Target, an HTH iclR-type domain-containing protein: MRKDKVQNLVKIVKCLKQSEEGWLWIREIARRTKLHHKTVSRLINTHLSMFVDIQKFEPFNVQMVRIKPGTDINGIFRFLSVMEKIGSEKK

Starting design, a 69-residue minibinder: MTPFERRIDRMSESILAIDGSERMRRIFRQFKKNVGRKGYSEPATVAAFRVIKRAVRIDKERREGGHHQ

The predicted pose of the binder on its target:
């Protein structure tokens, strides 16, 4: 995984950690992390889905996200560190 | 009707007071069916309604204030 993608994932996880009491709207995460909302949605769904609860409210297309209760936050950062190392070792 | 379904009705009515169009009423009828079928959690639903209400209010303000600004 490229280093800049890992940095963006870290920003998203830190944002979610700070809001541990509730659900955050994808566009609010995007605003806080200074990332495009489509990038935030893609990164969460492709790389963080095992660590988060996601509820998409149809037909409004509102996605609300939180870190799963009881998740080891340091475990998420260790996972991302491993993914970064694997990507830097690719030919 | 469950207490959660009553809360959804109240929140929907507060948004329809801002935009009571037939399109919006159809959207909330579909949303109410989805709550039962998709098992939305109540805390996530309440947070989502706050977001939706703000978006509807902003859109109404733009329509009413956007003329020759």
């Amino acid at each position: 995984m490229r280093k800049d993608k890992v940095q963006n994932l870290v920003k998203i996880v830190k944002c979610l950690k700070q809001s541990e009491e509730g659900w955050l709207w994808i566009r609010e995460i995007a605003r806080r992390t200074k990332l495009h909302h489509k990038t935030v949605s893609r990164l969460i769904n492709t790389h963080l889905s095992m660590f988060v609860d996601i509820q998409k409210f149809e037909p409004f297309n509102v996605q609300m996200v939180r870190i799963k209760p009881g998740t080891d936050i340091n475990g998420i950062f260790r996972f991302l560190s491993v993914m970064e190392k694997i990507g830097s070792e690719k030919k | 009707m469950t207490p959660f379904e009553r809360r959804i009705d109240r929140m929907s009515e507060s948004i329809l007071a801002i935009d009571g169009s037939e399109r919006m009423r159809r959207i909330f009828r579909q949303f109410k069916k989805n709550v039962g079928r998709k098992g939305y959690s109540e805390p996530a639903t309440v947070a989502a309604f706050r977001v939706i209400k703000r978006a509807v209010r902003i859109d109404k303000e733009r329509r009413e204030g956007g003329h020759h600004q």

The site comprises target strand residues Q55, K56, F57, V62 and M64 and loop residues W23, W25, E58, P59 and F60. Binder helix 2 lies against target F57 through F60, the following loop meets Q55 through E58, and helix 3 covers W23, W25, F57, F60 and M64. All structures and effects on binding are computational predictions, not measurements. Each candidate is made from, and compared with, the best design so far, called the parent.

F28L leaves predicted binding about the same. Leucine in this helix 2 position rests against target F60 as phenylalanine does, so the contact does not seem to require a ring. Binder A48 loses touch with target M64, and the starting design remains the parent.

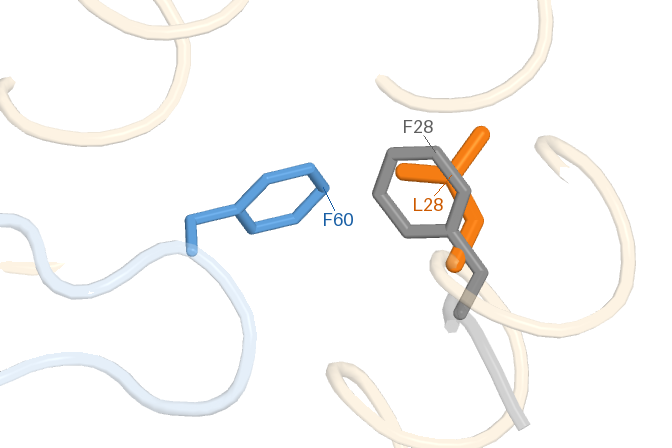
F28L beside target F60, with the old side chain in gray, the new one in orange and target residues in blue. Dashes in these pictures mark polar contacts in a single prediction; the description keeps to bonds found in a majority of the models.

T45S+I52V is level with the parent by the score and is not retained. Both helix 3 side chains lose a carbon but keep their target partners, F57 and F60 respectively. Binder K38 gains a salt bridge to target E58 and the G39 backbone a hydrogen bond to target Q55, while Y40 loses its bond to the target K56 backbone.

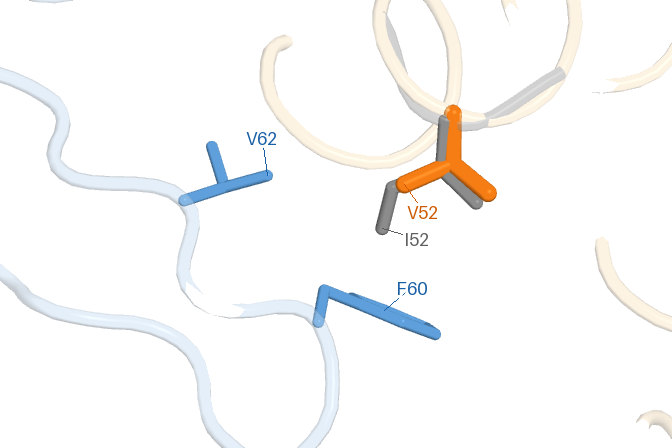
I52V with target F60 and V62.

With A44Y, predicted binding is much weaker. The helix 3 alanine sits against target W23 and F57, whereas the tyrosine variant cannot be placed reliably on the target. The space between these rings probably accepts a methyl group but not a phenol.

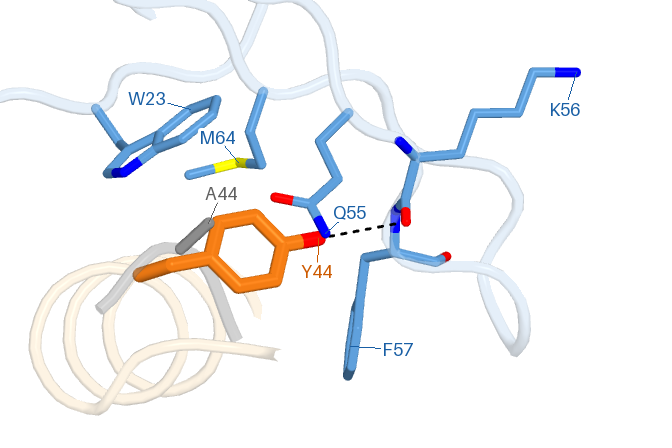
A44Y among target W23, Q55, K56, F57 and M64.

Y40L makes predicted binding much stronger and becomes the parent. The loop tyrosine touches target F57 and hydrogen-bonds to the backbone of K56 and E58. Leucine gives up those bonds and lies against target Q55 and F57, and binder N34 also loses its bond to the E58 backbone. A good nonpolar fit appears to matter more here than these hydrogen bonds.

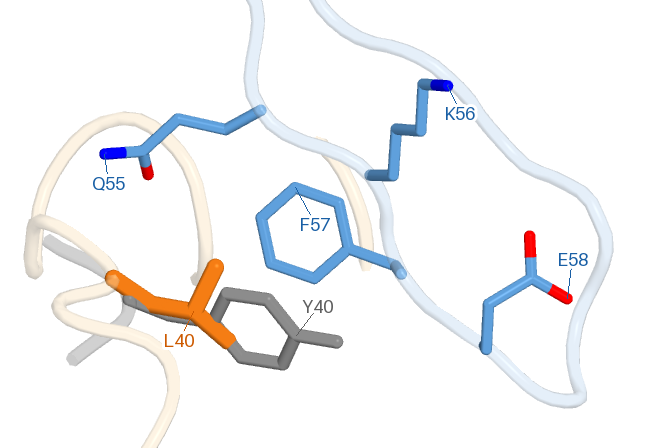
Y40L beside target Q55, K56, F57 and E58.

V51I is inferior by the score. In helix 3, isoleucine keeps the valine's contact with target W25 and also reaches M64, while binder Q30 parts from target P59. The extra carbon may shift the binder's seating, so an added contact need not be a gain.

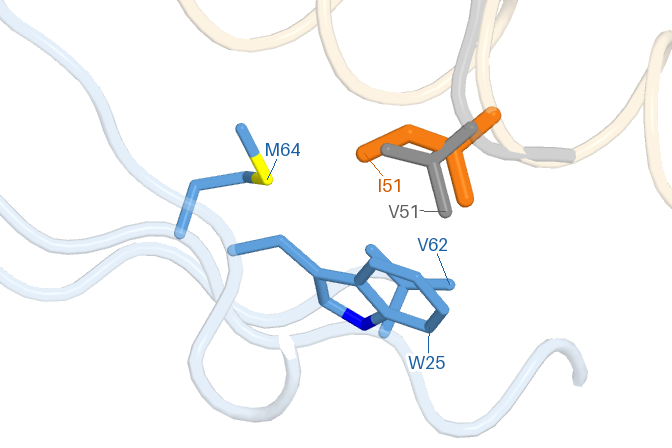
V51I with target W25, V62 and M64.

F31M gives much weaker predicted binding. Both side chains reach from helix 2 to target F57 and F60, so the contacts alone do not explain the loss. In this parent, a rigid ring may fit the two target rings better than a flexible thioether does.

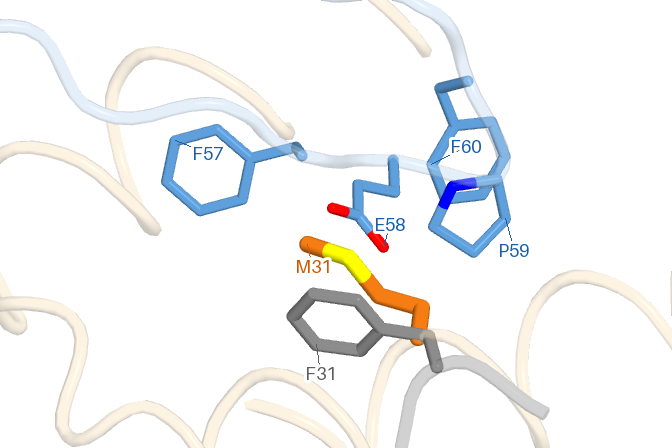
F31M facing target F57, E58, P59 and F60.

A44L is far inferior to the parent by the score. Alanine here nestles against target W23, Q55 and F57, and with leucine no dependable binding arrangement emerges. Since an aliphatic replacement fares like tyrosine, size is the likely obstacle.

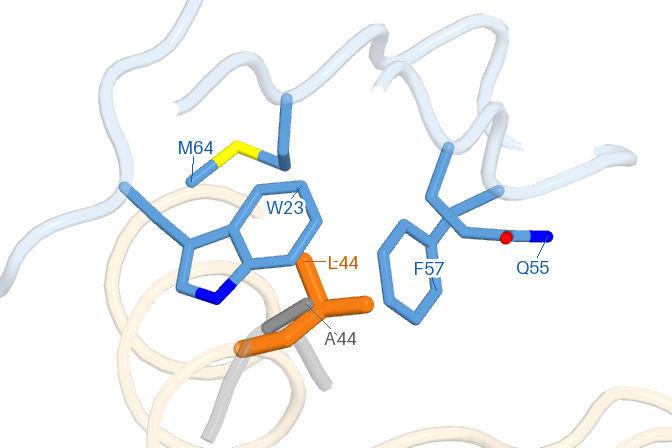
A44L among target W23, Q55, F57 and M64.

For A47T, predicted binding is weaker. The helix 3 alanine only grazes target W23 and M64. Threonine makes fuller contact with M64, but binder Q30 no longer meets target P59. The low helix propensity of a β-branched residue may contribute.

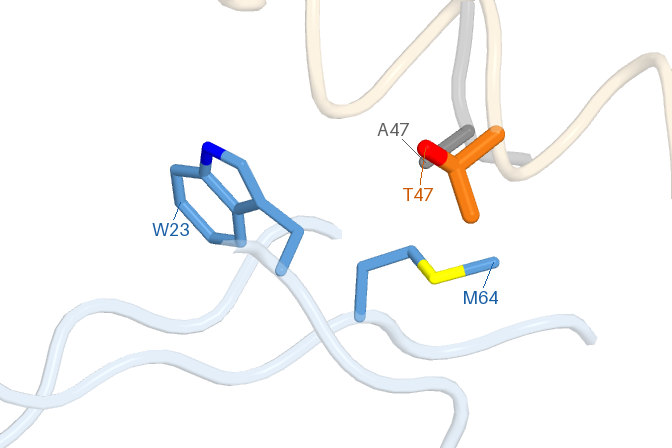
A47T near target W23 and M64.

I27M is superior by the score and is carried forward. This helix 2 position contacts target P59 and F60 before and after the replacement. With the partners unchanged, one possible reason is that the longer, unbranched methionine adapts more closely to the target loop.

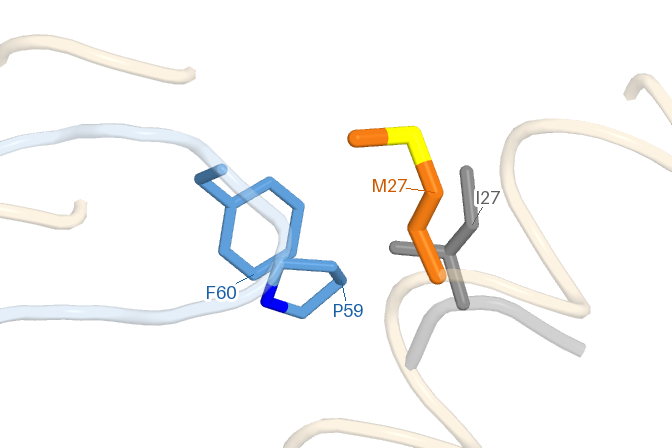
I27M beside target P59 and F60.

G36L+A55Q yields stronger predicted binding, and both replacements enter the parent. Binder position 36, in helix 2, has no persistent target contact as either residue, while the new helix 3 glutamine reaches target W25, which alanine does not. Binder M24, V35 and V51 gain contacts with target F60, F57 and V62 respectively. The G39 bond to target Q55 and the A48 contact with target M64 are lost. Replacing glycine may steady the helix and glutamine may extend the interface, but neither is tested alone.

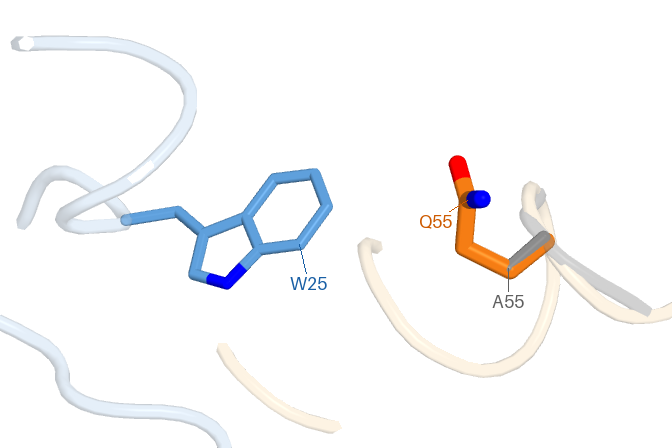
Binder A55Q next to target W25.

Predicted binding is much weaker with S41T+T45K. In the parent, the backbone of loop residue S41 hydrogen-bonds to target Q55 and T45 rests on target F57, but neither new residue holds a lasting contact. Binder F28 and A44 also separate from target F60 and F57. New contacts from K38 to target Q55 and F57, and from I52 to target V62, do not compensate. The binder seems to shift, and either replacement could be responsible.

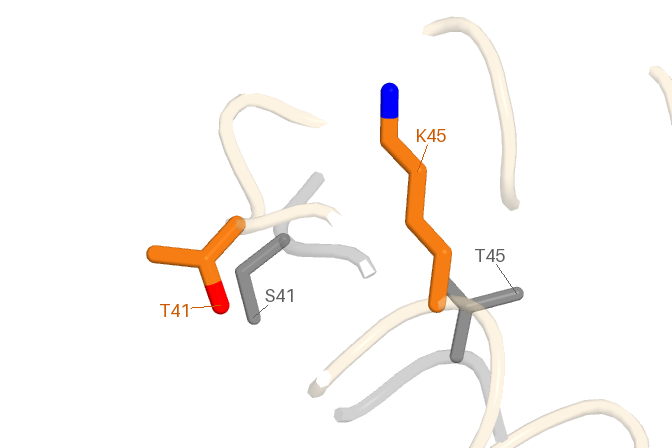
S41T+T45K, with the old binder overlaid on the new pose and no target residue near enough to draw.

L40W+A47L makes little difference to the score, so the parent stands. Tryptophan keeps the leucine's contacts with target Q55 and F57 and adds a hydrogen bond to the K56 backbone, while L47 settles onto target W23 and M64, which alanine only brushes. Binder S41 gains a bond to target W23 and A44 a contact with M64, but binder Q55 leaves target W25. The added bulk is accommodated without evident benefit.

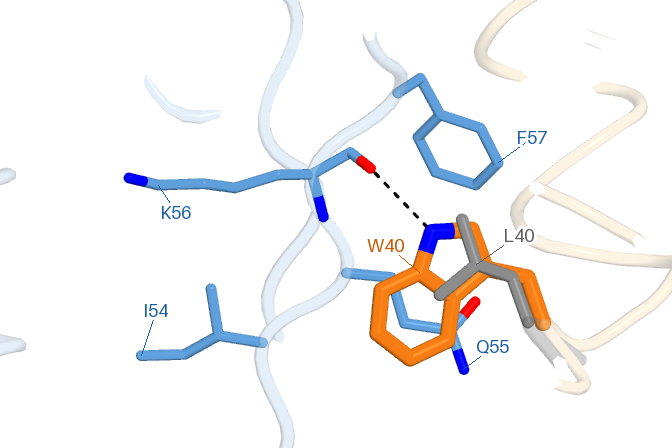
L40W beside target I54, Q55, K56 and F57.

I52V on its own is far inferior by the score. Valine still touches target F60, but binder F28 loses that residue, A44 loses target W23, and S41 loses its bond to target Q55. Binder K38 instead engages target Q55, K56 and F57. Isoleucine may help hold this parent in register, and the earlier tolerance of valine could reflect either the accompanying T45S or the different parent.

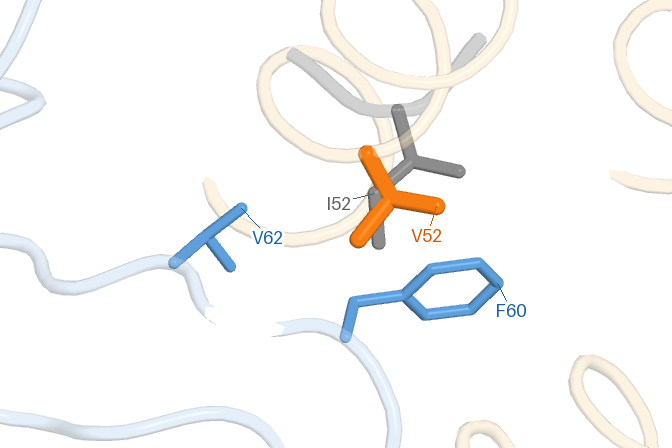
I52V with target F60 and V62.

Q30R+F31M has about the same predicted binding as the parent and is not adopted. In helix 2, arginine takes over the glutamine's contact with target P59, and methionine retains target F57 and F60. Binder A48 regains target M64. Given the large earlier cost of F31M, either arginine or the intervening replacements may offset it, but the contacts do not show which.

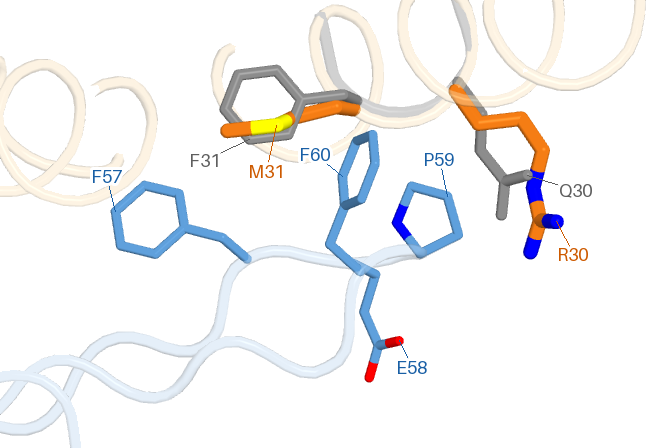
Q30R+F31M facing target F57, E58, P59 and F60.

A44W leads to much weaker predicted binding. Tryptophan contacts target Q55 as well as the alanine's partners, W23 and F57, and binder N34 bonds to the target E58 backbone again. However, binder V35 and T45 come away from F57, and S41 loses its bond to target Q55. The indole probably props the surrounding interface open.

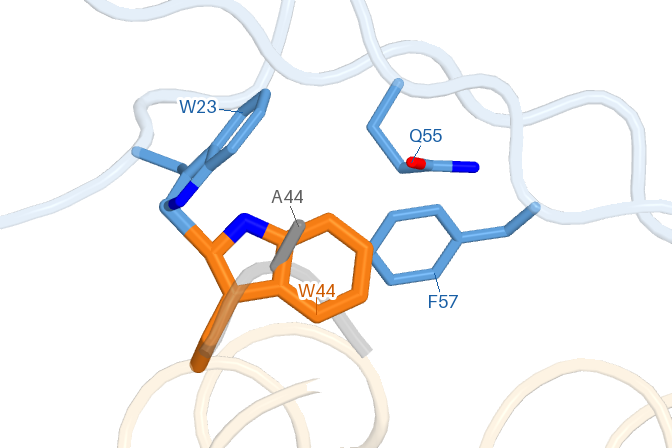
A44W among target W23, Q55 and F57.

By the score, T45V+V51S is far inferior. Valine at 45 stays on target F57 without the threonine hydroxyl, while serine at 51 keeps target W25 but loses V62. Binder V35 leaves F57 and the S41 bond to target Q55 breaks. A new salt bridge from binder R54 to target E28 and an N34 bond to the target E58 backbone do not make up the difference, which cannot be assigned to one replacement.

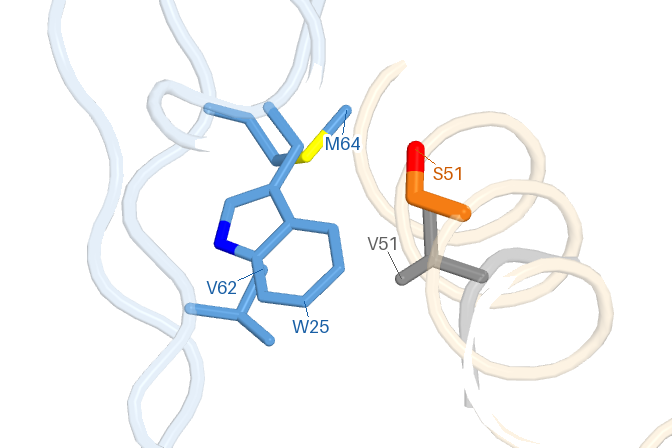
V51S with target W25, V62 and M64.

M27K+V51S shows weaker predicted binding. Lysine lies along target P59 and F60 as methionine does, but brings a charge to a nonpolar patch. Serine again keeps target W25 and loses V62, while binder A48 gains target M64. Both serine-containing candidates fall behind, which suggests, without isolating it, a preference for a nonpolar side chain at 51.

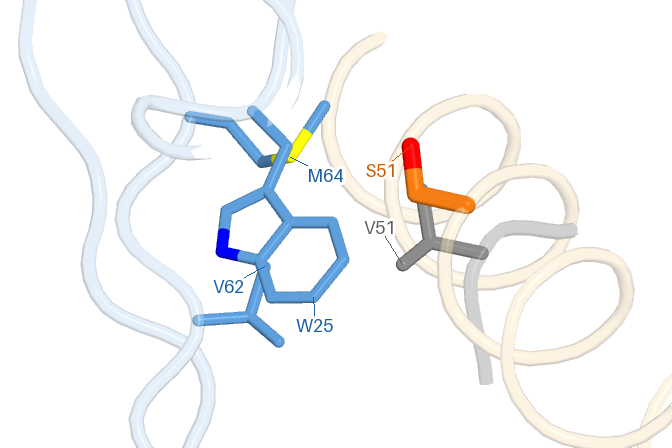
V51S near target W25, V62 and M64.

The best design overall carries I27M+G36L+Y40L+A55Q, and its predicted binding is much stronger than that of the start, with a confidently modelled interface.

Final sequence: MTPFERRIDRMSESILAIDGSERMRRMFRQFKKNVLRKGLSEPATVAAFRVIKRQVRIDKERREGGHHQ

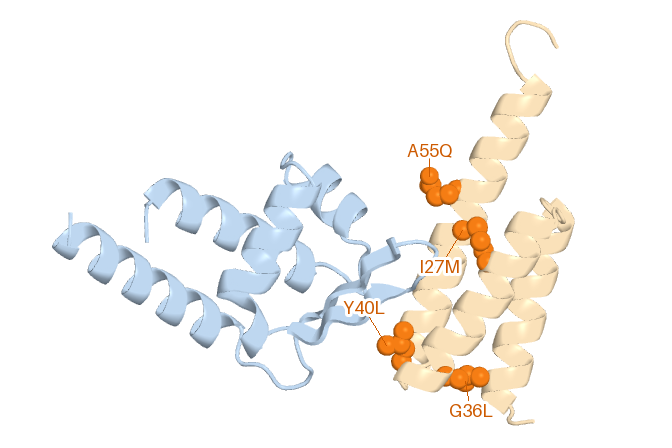
The whole final complex, with the target in pale blue, the binder in pale orange and side chains that differ from the start as orange spheres.

The predictions favor a closely fitted, largely nonpolar surface around target F57 and F60. Binder M24, M27, F28, F31 and I52 surround F60, while F31, V35, L40, A44, T45 and A48 cover F57. Leucine is preferred to tyrosine at binder position 40, and methionine to isoleucine at 27. L36 and binder Q55 are favored as a pair. Position 44 calls for a small residue such as alanine against target W23 and F57, and valine is the best residue tried at 51, against target W25 and V62. F31 and I52 are the safer choices, since their replacements are tolerated only in some settings, and the S41 backbone bond to target Q55 is missing in several much poorer candidates.

The predictions disfavor bulk at 44, threonine at 47, isoleucine at 51, and the tested pairs that put lysine at 27 or 45 or serine at 51. Extra hydrogen bonds or salt bridges are not expected to repay a loss of packing against the target's aromatic residues.